# Fitting a nanobody to a FimD/PapC C-terminal domain

How does a binder cover a surface where greasy side chains lie beside charges and exposed backbone? Burying hydrocarbon is generally favorable, but a polar group stripped of water needs a new partner. That is the problem posed by the strands and loops of our target, a FimD/PapC C-terminal domain-containing protein from Enterobacterales.

Target: MPDNAEAVQSTQYATLTEGAIGYRKFNVIEGQKILATITLADNSYPPFGASVTNKSNKEVGIVSDKGFVYLAGINPLESLDVLWGDDTRCHIQLPEKIDGTMANVMLLPCK

Starting nanobody: EVQLVESGGGLVQAGGSLRLSCVASGITVSRSPLAWYRQPPGNERDWVATIFLDFISYADSVKGRFTVSRDNAKNTLYLQMNSLEPEDTATYYCWDYQNKIWGQGTLVTVSS

The structures, and every verdict on whether binding rises, falls or holds, are computed rather than measured. Each candidate is made from the best design so far, the incumbent, and compared with it. Numbering is sequential along each chain, and mutations are always in the binder.

## T50Y

Thr50, in CDR2, rests on target Met102 and hydrogen-bonds to its backbone. How does T50Y bind compared with the starting design?

Result: It is predicted to bind more weakly and is set aside. No reliable pose emerges, but tyrosine is probably too long to preserve that close backbone bond.

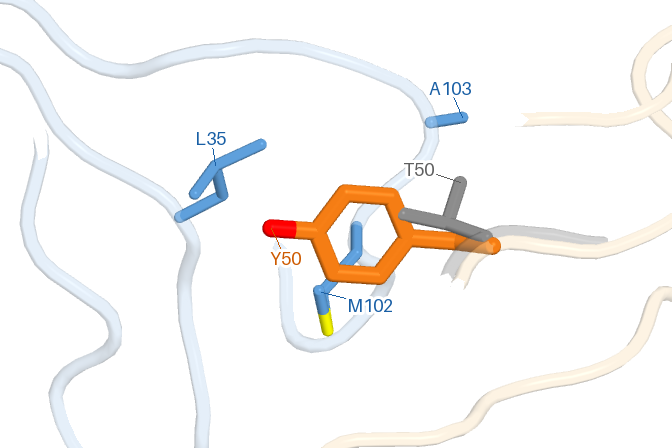
T50Y beside target Leu35, Met102 and Ala103, with the old side chain gray, the new one orange and target residues blue. Only one of the repeated predictions is pictured each time, with dashes for its possible hydrogen bonds; the description keeps to bonds found in a majority of the models.

## F55P

Phe55, in CDR2, lies against target Tyr70 and Met102. If we make F55P, do we lose affinity?

Result: Yes, predicted affinity falls, so Phe55 stays. The binder's placement is uncertain; proline may both shrink the contact and distort the loop.

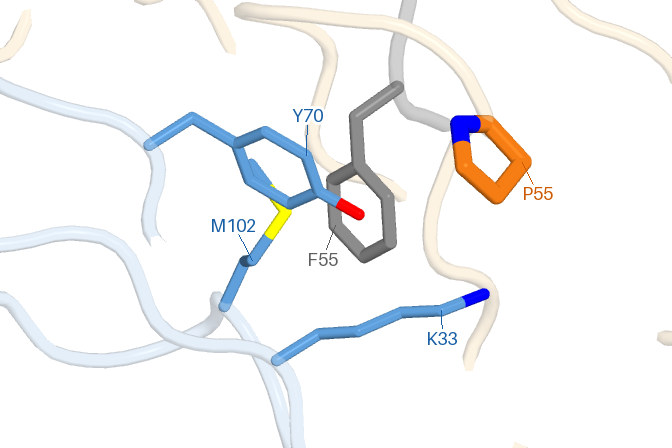
F55P with target Lys33, Tyr70 and Met102.

## S57M

Ser57, also in CDR2, touches target Met102. What happens to binding with S57M?

Result: Modelled binding gets weaker, and the incumbent stands. Without a dependable structure, we can only suspect that a long side chain lacks room here.

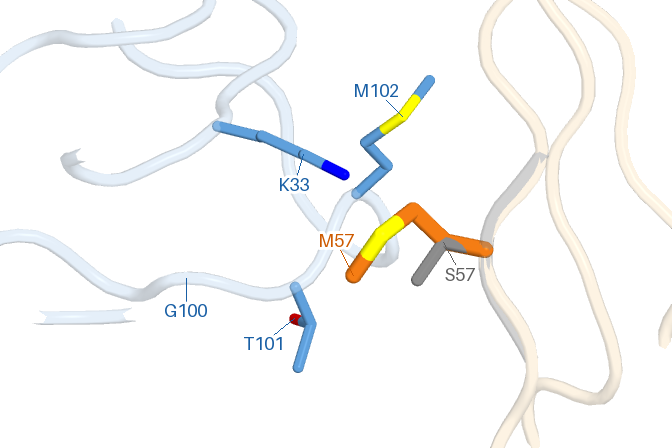
S57M near target Gly100, Thr101 and Met102.

## Y97F

Tyr97, in CDR3, contacts target Leu35, Phe68 and Val105 and hydrogen-bonds to the Met102 backbone. Does binding drop with Y97F?

Result: No, it is predicted to climb, and Y97F is carried forward. Phe97 keeps Phe68 and Val105 but loses Leu35 and the hydrogen bond. Perhaps that bond does not repay the cost of taking a hydroxyl out of water.

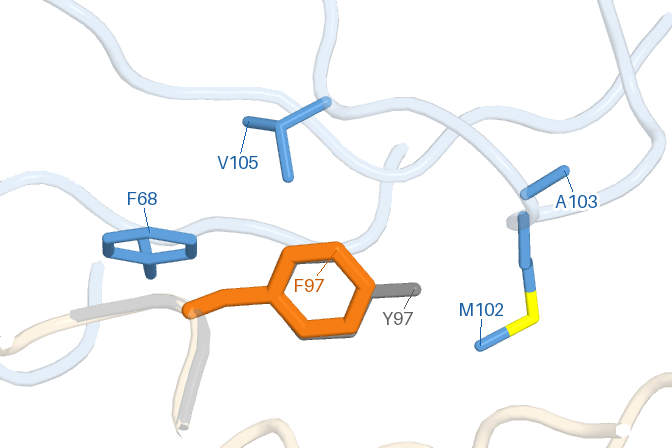
Y97F among target Phe68, Met102, Ala103 and Val105.

## P33I, F55Y and Q98F

Pro33, in CDR1, meets target Leu35 and Phe68, while Phe55 covers target Tyr70 and Met102. Gln98, in CDR3, touches target Phe68 and hydrogen-bonds to the Asp65 backbone. How does a candidate with P33I, F55Y and Q98F compare?

Result: It is predicted to bind far more weakly and is discarded. It has no trustworthy pose. Losing proline's rigidity could unsettle CDR1, but no single mutation can be blamed.

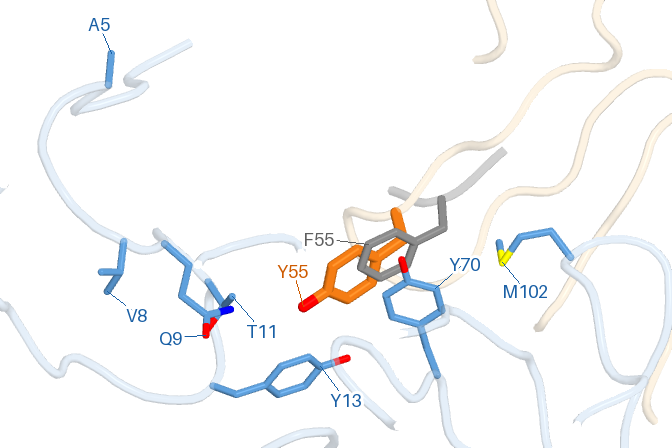
F55Y with target residues including Tyr13, Tyr70 and Met102.

## L53Q, F55Q and F97M

Leu53, in CDR2, has no steady partner; Phe55 touches target Tyr70 and Met102, and Phe97 touches target Phe68 and Val105. Do L53Q, F55Q and F97M together cost affinity?

Result: No, computed affinity is roughly kept, and the incumbent remains. Gln53 grazes target Ser64, Gln55 keeps both partners and hydrogen-bonds to Tyr70, and Met97 meets target Leu35, Asn104 and Val105. Binder Phe52 and Gln98 also gain target Phe68 and Lys66, respectively. The new contacts may offset the lost rings.

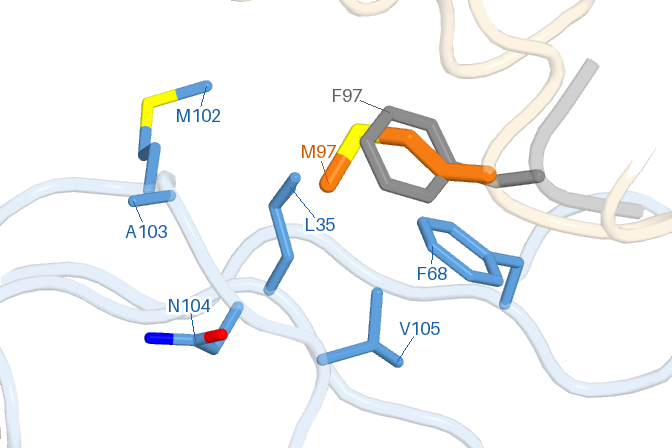
F97M with target Leu35, Phe68, Asn104 and Val105.

## F52H

Phe52, in CDR2, sits on the target's strand residues Leu35, Val69 and Tyr70. What happens if we go with F52H?

Result: Predicted binding gets much weaker, so Phe52 stays. No convincing complex is found. Histidine's smaller, polar ring is probably a poor match for this greasy patch.

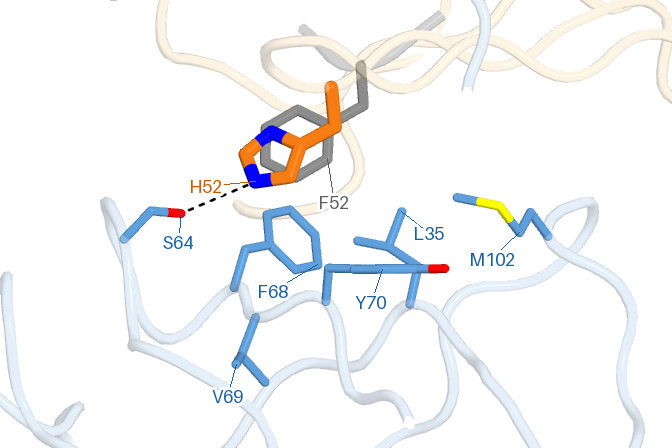
F52H facing target Leu35, Phe68, Val69 and Tyr70.

## S57G

In the incumbent, Ser57 touches target Met102 and hydrogen-bonds to the Thr101 backbone. Does S57G make binding drop?

Result: No, computed binding climbs, giving a new incumbent. Gly57 only brushes Met102, while binder Phe52 gains target Phe68. Removing the side chain may let CDR2 settle better, which also fits methionine's poor showing.

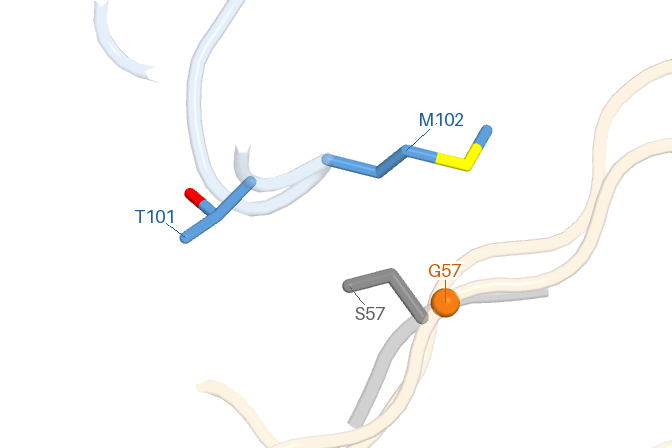
S57G beside target Thr101 and Met102.

## F52V

Phe52 now reaches target Leu35, Ser64, Phe68, Val69 and Tyr70. How does F52V bind relative to the incumbent?

Result: It is expected to bind far more weakly and is rejected. Val52 retains only Phe68 and Tyr70, and the pose shifts. Binder Leu53 finds target Phe48, but Gln98 leaves target Phe68 and Asn99 loses its hydrogen bond to target Lys66. Valine seems too short to anchor the interface.

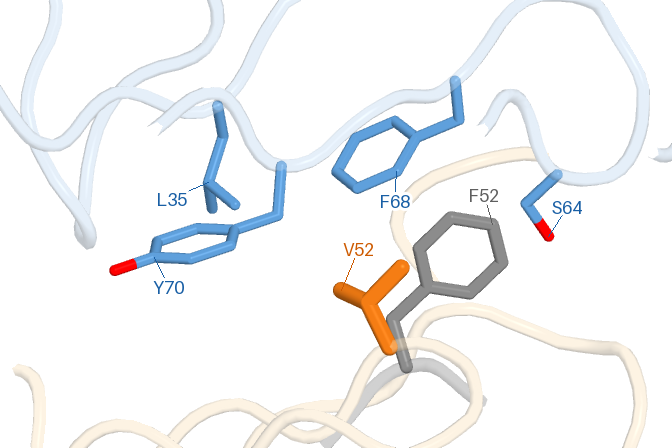
F52V with target Leu35, Ser64, Phe68 and Tyr70.

## S32I, I56T and Q98Y

Ser32, in CDR1, makes no lasting contact, and Ile56, in CDR2, skims target Met102. Gln98 still engages target Phe68 and the Asp65 backbone. If we make S32I, I56T and Q98Y, do we lose affinity?

Result: No, we gain predicted affinity, and all three are adopted. Ile32 reaches target Phe68, Tyr98 lies against target Lys66 and Phe68, and Thr56 stays peripheral. Binder Arg31 now presses on target Asp65, and its backbone hydrogen-bonds to target Ser64. The hydrogen bonds from binder positions 98 and 99 disappear, as does Phe97's contact with Phe68. Better burial of Phe68 may explain the gain, but the credit belongs to the set.

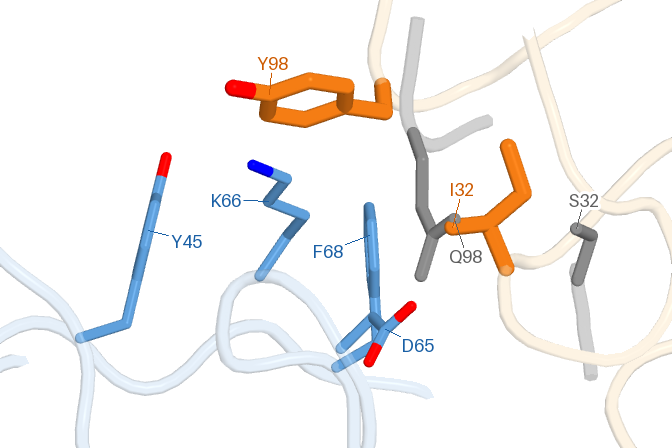
Q98Y and S32I around target Tyr45, Asp65, Lys66 and Phe68.

## I32S, P33I and F97L

Ile32 touches target Phe68, Pro33 touches target Leu35 and Phe68, and Phe97 touches target Val105. What becomes of binding with I32S, P33I and F97L?

Result: It is predicted to weaken sharply, and none is kept. The pose is too uncertain to interpret. Both candidates containing P33I fare badly, which casts suspicion on that mutation without isolating it.

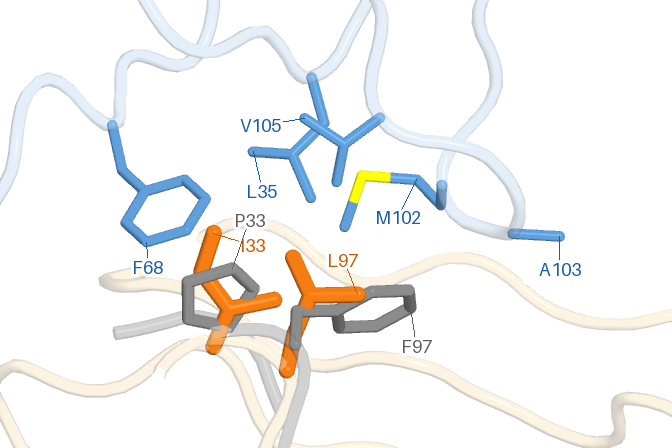
F97L and P33I with target Leu35, Phe68, Met102 and Val105.

## Y98R

Tyr98 leans on target Lys66 and Phe68. Does binding drop with Y98R?

Result: Yes, modelled binding drops, so tyrosine stays. Arg98 keeps both neighbors but brings its positive charge close to Lys66, making repulsion a likely cause. Binder Ile32 also loses target Phe68, and Phe55 loses target Met102.

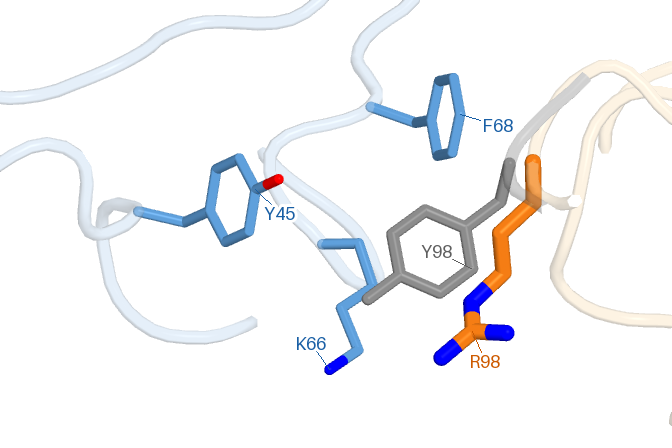
Y98R beside target Tyr45, Lys66 and Phe68.

## F52L

Phe52 still spans target Leu35, Ser64, Phe68, Val69 and Tyr70. How does F52L compare with the incumbent?

Result: Its computed binding is far weaker, and it is dropped. Leu52 keeps every partner except Ser64, while binder Phe55 loses target Met102. New contacts form from binder Arg31, Leu53 and Phe97 to target Asp65, Ser64 and Leu35, respectively. These changes hardly explain so large a loss; perhaps a flat ring fills the space better than a branched chain.

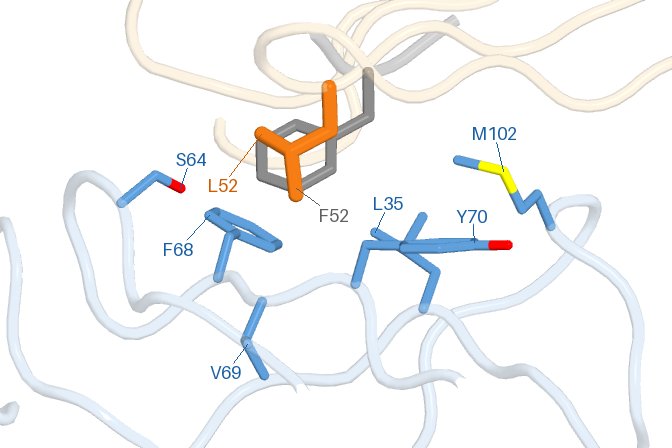
F52L against target Leu35, Ser64, Phe68, Val69 and Tyr70.

## T50V, F52W and F55H

Thr50 hydrogen-bonds to the backbone of target Met102, Phe52 occupies the strand patch, and Phe55 covers target Tyr70 and Met102. Do we lose affinity with T50V, F52W and F55H?

Result: Yes, predicted affinity falls steeply, and the incumbent holds. No pose is reliable. Valine lacks the hydroxyl, tryptophan may crowd the patch and histidine adds polarity, but their effects cannot be separated.

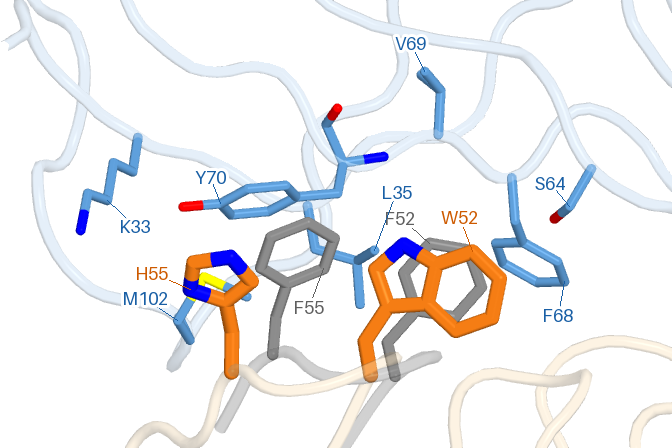
F52W and F55H with target Leu35, Phe68, Tyr70 and Met102.

## Y98F

Tyr98 remains against target Lys66 and Phe68. What happens when Y98F removes its hydroxyl?

Result: Very little; predicted binding is roughly unchanged, and Tyr98 is retained. Phe98 keeps both contacts and adds target Tyr45, suggesting that the ring matters more than the hydroxyl. Q98F thus looks a less likely culprit in its earlier combination.

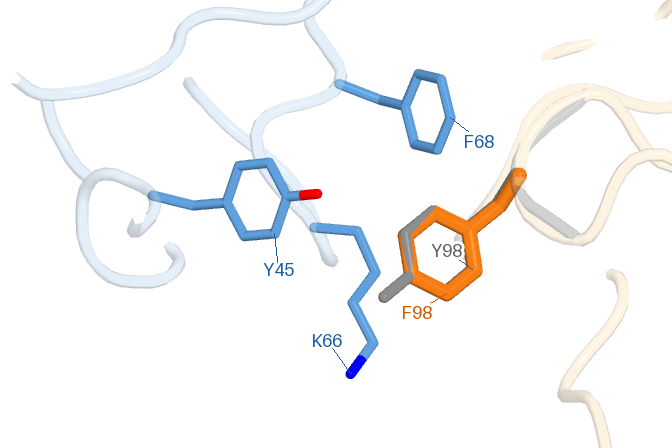
Y98F with target Tyr45, Lys66 and Phe68.

## S30G

Ser30, in CDR1, has no consistent contact with the target. Does binding drop with S30G?

Result: No, it is predicted to climb, and the mutation is kept. Gly30 has no steady partner either, so its contacts offer no explanation. Glycine may permit a more comfortable loop conformation.

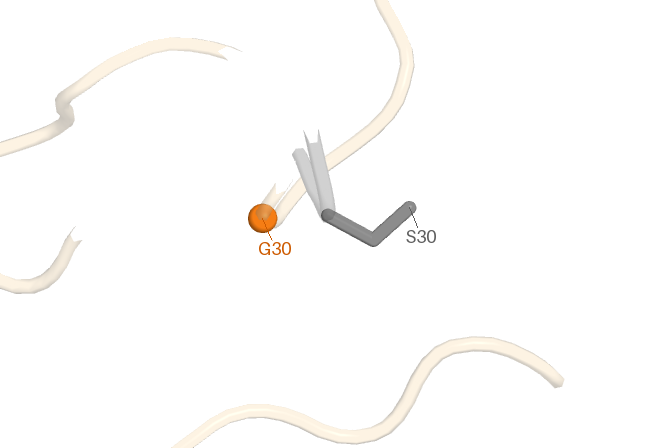
S30G, with no target residue close enough to be drawn.

## What this target wants

The best design carries S30G, S32I, I56T, S57G, Y97F and Q98Y. Its interface is modelled with confidence, and it is predicted to bind far better than the start.

Final nanobody: EVQLVESGGGLVQAGGSLRLSCVASGITVGRIPLAWYRQPPGNERDWVATIFLDFTGYADSVKGRFTVSRDNAKNTLYLQMNSLEPEDTATYYCWDFYNKIWGQGTLVTVSS

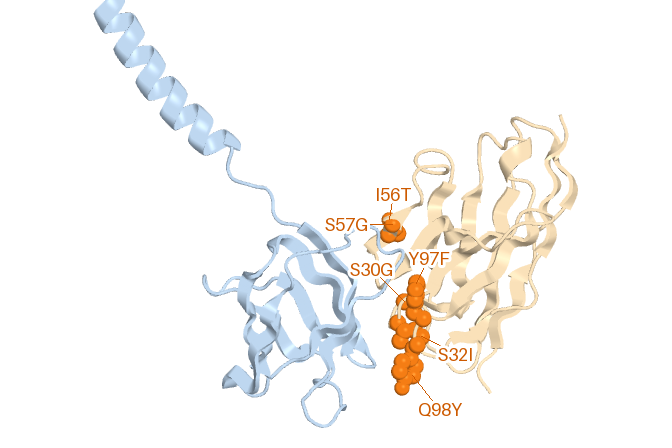
The final complex, with the target pale blue, the binder pale orange and side chains that differ from the start as orange spheres.

Above all, the predictions favor phenylalanine at binder position 52, on the strand patch around target Leu35 and Tyr70. Histidine, valine and leucine each fall far short. They also favor surrounding target Phe68 with binder Ile32, Pro33 and an aromatic ring at 98, while binder Phe97, without a hydroxyl, meets target Val105.

Near target Met102, the preferred binder residues are small: Thr50 for its hydrogen bond to the backbone, and glycine at 57. Binder Phe55 spans target Tyr70 and Met102, though glutamine there and methionine at 97 are tolerated in one combination. Binder Arg31 keeps a salt bridge to target Asp65, untested by mutation, and glycine is favored beside it at 30.

The predictions argue against bulk at 50 or 57, proline at 55, positive charge beside target Lys66 and, less certainly, replacing Pro33. A hydrogen bond alone is no reason to keep a residue, since several of the predicted gains come while giving one up.